Designing a minibinder against an Actinomadura YbaB/EbfC family protein

The binder covered a largely helical surface of this YbaB/EbfC family DNA-binding protein, where leucines, valines and alanines lay among polar and charged side chains.

Target sequence: MEDSTVAQGLDQLYRLKEAIKDIAKNPYVATSSDGLIKVSAVASGQVVDININPRVYRNPDSVGLASTILQTLNQAIAGATAMQLESLERASGGLAGSFQELLQSAAAVAEELMDEADDMWRQE

Starting binder, 65 residues in three helices: MRERLKRLFRRLFRGGPLSRRAVKLAGFVFQLVEQFPPDDASPDEERELIDVAEDIIREIVRAFN

Backbone model:
């Protein structure tokens, strides 16, 4: 009984730590429907690799290739973002009934804390 | 405990440029830790909570910066 609240908090924080480590380690890879284009993106949203299968040359179509690359890029970025959000939501243990609202308010809280510190030093 | 968390966040945020996503995730960690009543934690438990929070924020900076 004495460690139930603190144990829950520590468990949540350790799960969050592991989720962030997994996000940082594992880029998300999107593959086009024909399997010829693979795009990798990391958690920041940065695309770090594009692989084009040489079989693309069998039916040269630069407009189609560009379209497929663009679609696959967007899939990779969206997938990396979705994987990040899923990992954070799972690590929170579902205690936040509105995970997305908490995440949005969290940014505002962090900015307010930084602004309050700046105001204090500006007053001398 | 809240006061120690504020000092930790200020130190880490002022130590360098942070991406908007890193700031958002750090704020999320702050809110999670604030949900725990400070009266229920011993000094050792409070120290462990702050230490883990610091580890998480450092991982966020590493991963998103």
């Amino acid at each position: 009984m004495e460690d139930s609240t603190v144990a829950q908090g520590l468990d949540q924080l350790y799960r969050l730590k592991e989720a962030i480590k997994d996000i940082a380690k594992n880029p998300y890879v999107a593959t086009s429907s024909d399997g010829l284009i693979k795009v990798s993106a990391v958690a920041s949203g940065q695309v770090v690799d594009i692989n084009i299968n040489p079989r693309v040359y069998r039916n040269p179509d630069s407009v189609g290739l560009a379209s497929t690359i663009l679609q696959t890029l967007n899939q990779a970025i969206a997938g990396a973002t979705a994987m990040q959000l899923e990992s954070l939501e799972r690590a929170s243990g579902g205690l936040a009934g509105s995970f997305q609202e908490l995440l949005q308010s969290a940014a505002a809280v962090a900015e307010e804390l930084m602004d309050e510190a700046d105001d204090m030093w500006r007053q001398e | 405990m809240r006061e120690r968390l504020k000092r930790l966040f200020r130190r880490l945020f002022r130590g360098g440029p942070l991406s908007r996503r890193a700031v958002k995730l750090a704020g999320f960690v702050f809110q999670l830790v604030e949900q725990f009543p400070p009266d229920d934690a011993s000094p050792d438990e409070e120290r462990e909570l702050i230490d883990v929070a610091e580890d998480i924020i450092r991982e966020i900076v590493r991963a998103f910066n």

All structures and binding effects here were computed and would need experiments to confirm them. Each variant carried replacements in the binder and was compared with the reference, the best design up to that point.

1. The G27V, I60L variant was predicted to be affinity-neutral. Valine reached target A106, V109 and A110, where glycine had offered little, but binder F30 lost target V109, possibly cancelling the gain. Leucine met target I20 as isoleucine had. The starting design remained the reference.

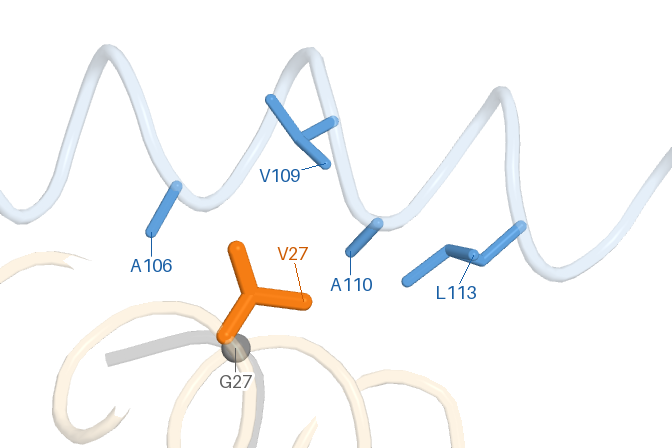
G27V beside target A106, V109 and A110, with the old side chain gray, the new one orange and target residues blue. These views use one predicted model apiece and draw its polar contacts as dashes; some don't hold up in repeat predictions, and the text doesn't count them.

2. With R21A and F64L in place, predicted binding was weaker than for the reference. The arginine had hydrogen-bonded to target Q84, and the phenylalanine had rested against target A43 and Q84. The variant could not be placed reliably on the target, so its contacts were unknown, and it was dropped.

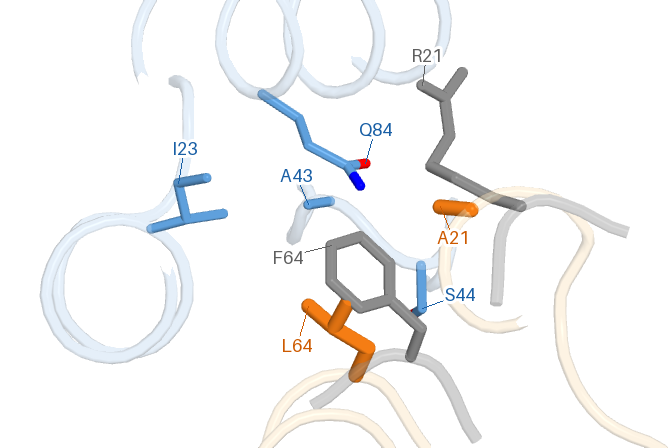
F64L and R21A near target I23, A43, S44 and Q84.

3. The short version for F9L, F13A, K24L and D40N: no predicted change in binding. The new leucines added contacts with target L113 and A106, while alanine gave up target M114, plausibly an even trade of nonpolar surface. Binder position 40 stayed peripheral. None was kept.

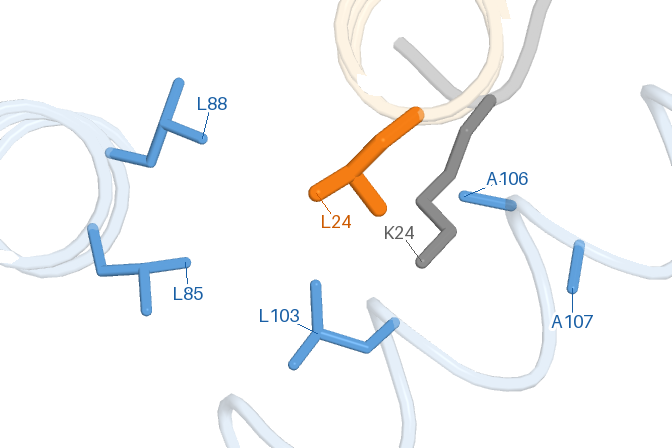
K24L near target L103, A106 and A107.

4. Modelling K6E, R10S, E45M and I56V suggested poorer binding, and the reference stood. Binder positions 6 and 10 both lost touch with target L113, perhaps because the long stems of lysine and arginine had supplied nonpolar cover. Methionine added target D3, and valine retained target L13, L16 and K17.

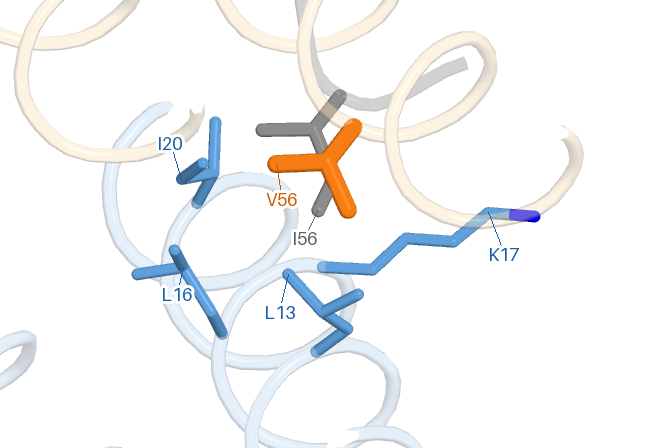
I56V against target L13, L16 and K17.

5. Following F13Y, K24Q and Q31I, the target was expected to be bound better, and this became the reference. Tyrosine kept target M114, reached A117 and hydrogen-bonded to D118, which phenylalanine's side chain could not do. Isoleucine traded a hydrogen bond to target S105 for packing across S105, A106 and V109. Glutamine stayed on target L103. The contacts pointed to the tyrosine and isoleucine, though neither was tested alone.

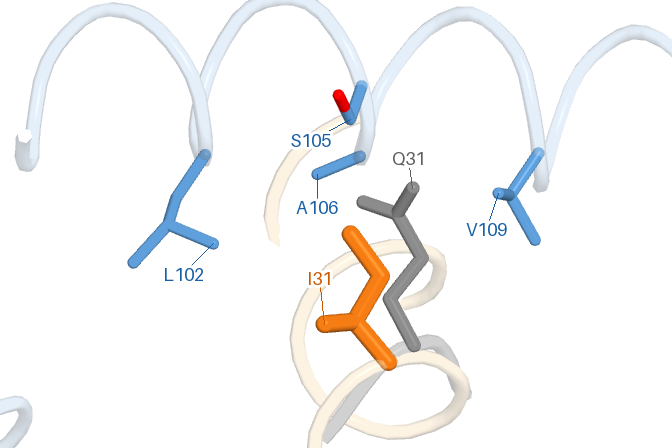
Q31I against target S105, A106 and V109.

6. The R10K, A63V variant was computed to be affinity-enhancing, and both replacements were carried forward. Lysine preserved arginine's salt bridge to target E116 and also lay against L113. Valine extended alanine's contact with target A24 to I20. Each seemed to add nonpolar contact without sacrificing anything.

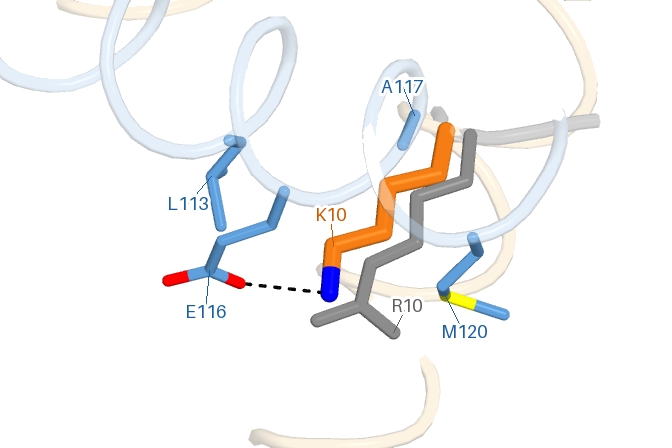
R10K near target L113, E116 and A117.

7. With F30Y, F36A and E59V, modelled binding was weaker, so the reference stayed. Tyrosine kept target V109 and L113, but alanine could not cover target T5, Q8 and G9 as phenylalanine had, and valine only grazed target I20. Losing the ring was a plausible cause, since glycine leaves an exposed patch of helix for a large side chain to fill.

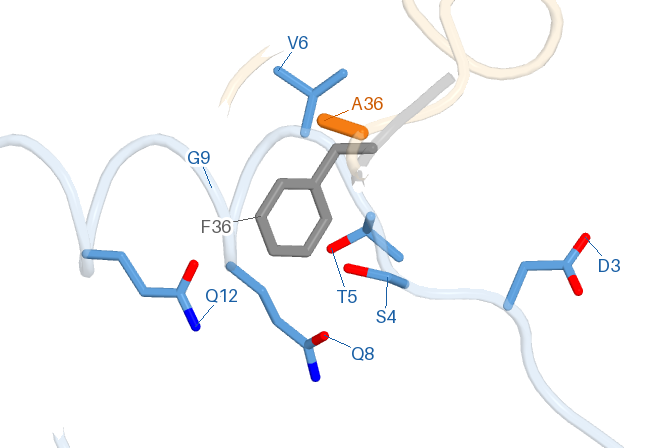
F36A near target T5, V6, Q8 and G9.

8. For R14F, A41T and E59R, the prediction was little change in binding. Phenylalanine kept target W121 and added A117, while threonine remained marginal. Arginine left target I20 for K17 and K21, where repulsion between positive charges may have offset any gain. The variant was set aside.

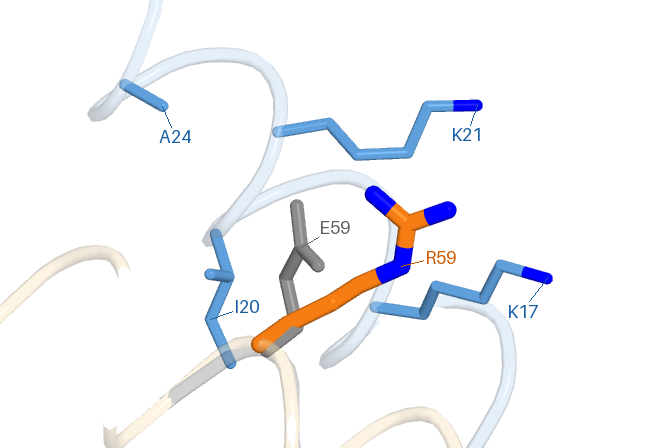
E59R near target K17, I20 and K21.

9. Modelling P37L and V52L suggested better binding, making this the reference. At binder position 52, leucine's longer reach added target L10 to L13 and Y14. The loop leucine only brushed target V6, although neighbouring binder P38 now met target T5. Fuller nonpolar packing apparently outweighed a lost hydrogen bond between binder E48 and target Y14.

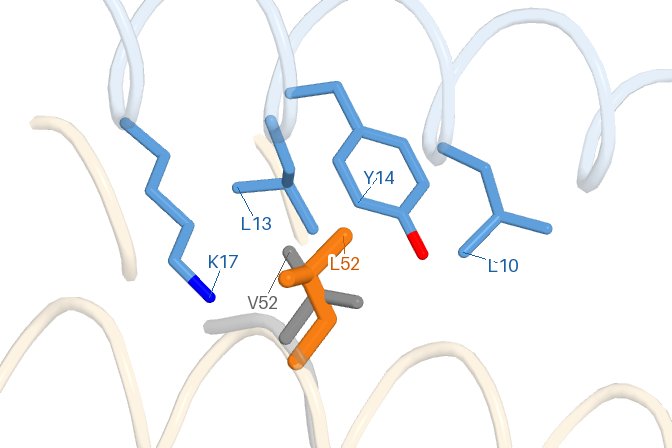
V52L against target L10, L13 and Y14.

10. After L49I and I56T, the target was expected to be bound about as well as before, and neither was kept. Both positions lost target L13, and isoleucine also lost G9. Binder V29 picked up target L13, and binder D55 formed a salt bridge with target K17, perhaps compensating. This tolerance of threonine argued against blaming the smaller valine in variant 4.

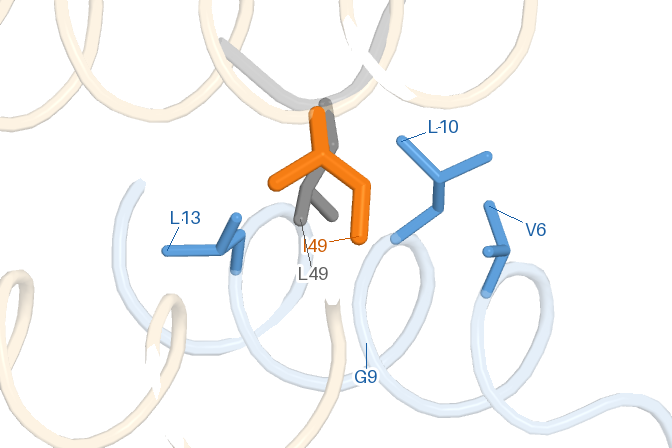
L49I near target V6, G9, L10 and L13.

11. The F9M, V29E variant was predicted to be strongly affinity-reducing and was discarded. The binder shifted on the target. Methionine kept target L113 but left A110 and M114 for E116 and M120, and binder K10 lost its salt bridge. Glutamate found no steady partner where valine had sat near target L13 and L16. A charge beside those leucines was probably costly, though its effect could not be separated from the methionine's.

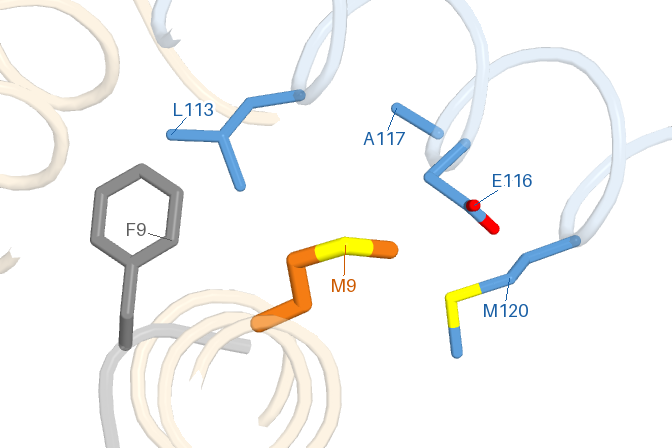
F9M near target L113, E116 and M120, with the old binder laid onto the new pose.

12. With R14L and V23A, computed binding was about the same, leaving the reference unchanged. Leucine exchanged target W121 for A117, and alanine kept target M114 while releasing A107. Neither lost contact appeared essential.

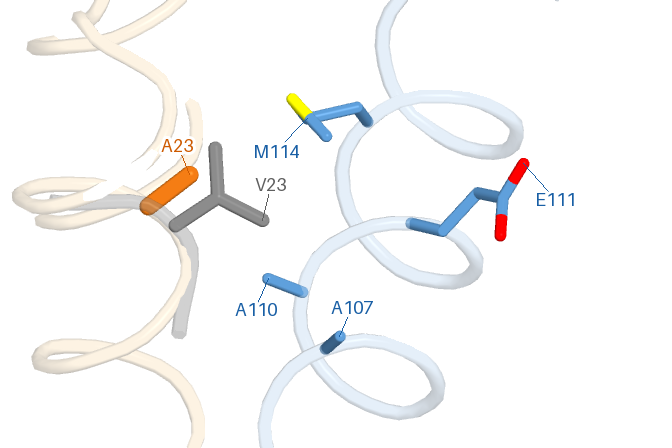
V23A near target A107, A110 and M114.

13. In short, V23A, F28L, L32I and Q35K were predicted to improve binding, and all were carried forward. Leucine kept target L16 and L102 but released S92 and L95. Isoleucine took up target L95 alongside Q12 and L13, and lysine, unlike glutamine, hydrogen-bonded to the L95 backbone. Alanine made only light contact and had brought no evident gain in variant 12, so the rearrangement around this target loop seemed the likelier explanation.

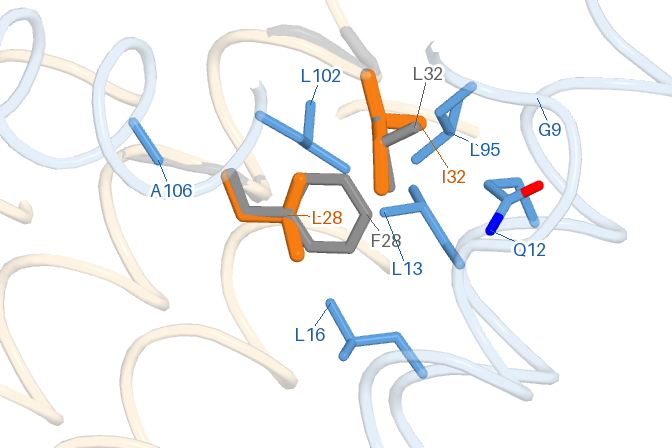
F28L and L32I near target Q12, L13, L16, L95 and L102.

14. Modelling Y13F, I31V and K35H suggested poorer binding, and the reference held. Without the hydroxyl, binder position 13 lost its hydrogen bond to target D118, along with its contact with W121. Valine fell short of target A106 and V109, and histidine did not reproduce the bond to the target L95 backbone. Any of these losses could have mattered.

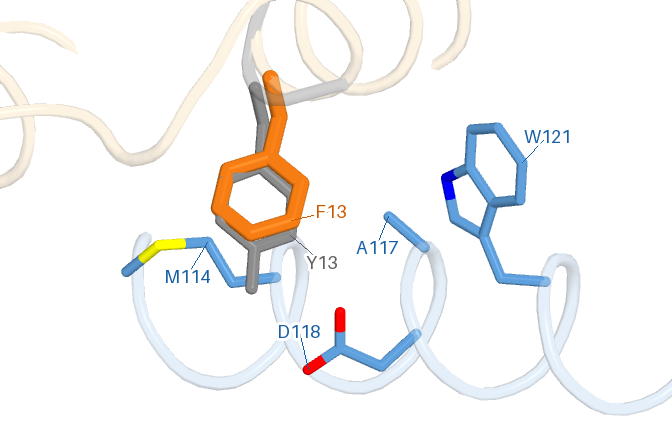
Y13F near target M114, A117, D118 and W121.

15. Following R14K and R21H, the target was expected to be bound less well, so neither was adopted. Lysine lost target W121, and histidine left target L85, only skimming T81 and Q84. Because variant 12 had tolerated losing the arginine's W121 contact, and variant 2 had also fared worse without binder R21, suspicion fell on R21H.

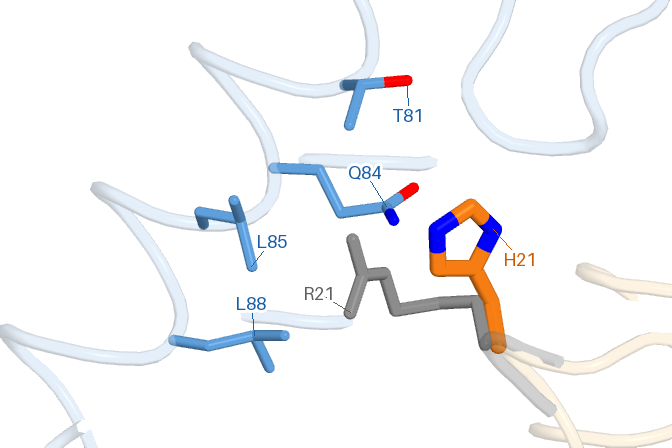
R21H near target T81, Q84 and L85.

16. The E48D, A53Q variant was computed to be affinity-reducing and was not kept. Aspartate still met target L10, and glutamine, like alanine, hardly reached target L13. These local contacts did not explain the result, although farther away binder Y13 lost its hydrogen bond to target D118.

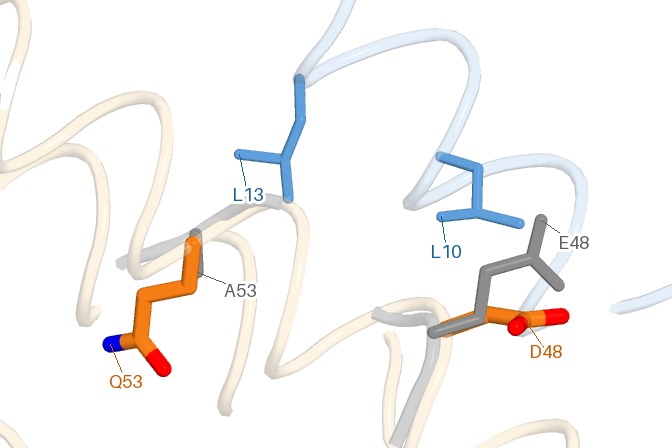
E48D and A53Q near target L10 and L13.

The best design overall was variant 13, which also carried the replacements from variants 5, 6 and 9. It was predicted to bind far better than the starting design, with a confidently modelled interface.

Final binder: MRERLKRLFKRLYRGGPLSRRAAQLAGLVFIIVEKFLPDDASPDEERELIDLAEDIIREIVRVFN

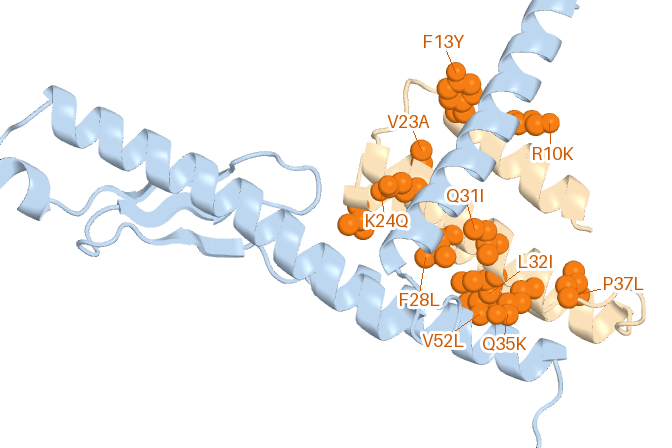
The final complex, with the target pale blue, the binder pale orange and side chains that differ from the start as orange spheres.

For this target, the predictions favored broad nonpolar coverage with well-placed polar partners, although replacements always came in groups, leaving individual preferences as inferences. Along the target's first helix, from T5 to A24, they favored a ring at binder position 36 and aliphatic side chains such as binder I32, L52 and V63, with F64 reaching toward target A43. Across target L102 to M114, binder F9, L28, F30 and I31 supplied the packing.

The favored polar partners were binder Y13 for target D118, binder K10 for target E116, and binder K35 for the target L95 backbone. Binder R21, beside target L85, seemed worth keeping. The predictions argued for avoiding a charge at binder position 29, smaller side chains at 31, 36 and 64, and the loss of the hydroxyl at 13. Extra contacts alone did not guarantee a predicted gain, and the favored variants generally added them while keeping most of the surrounding interface.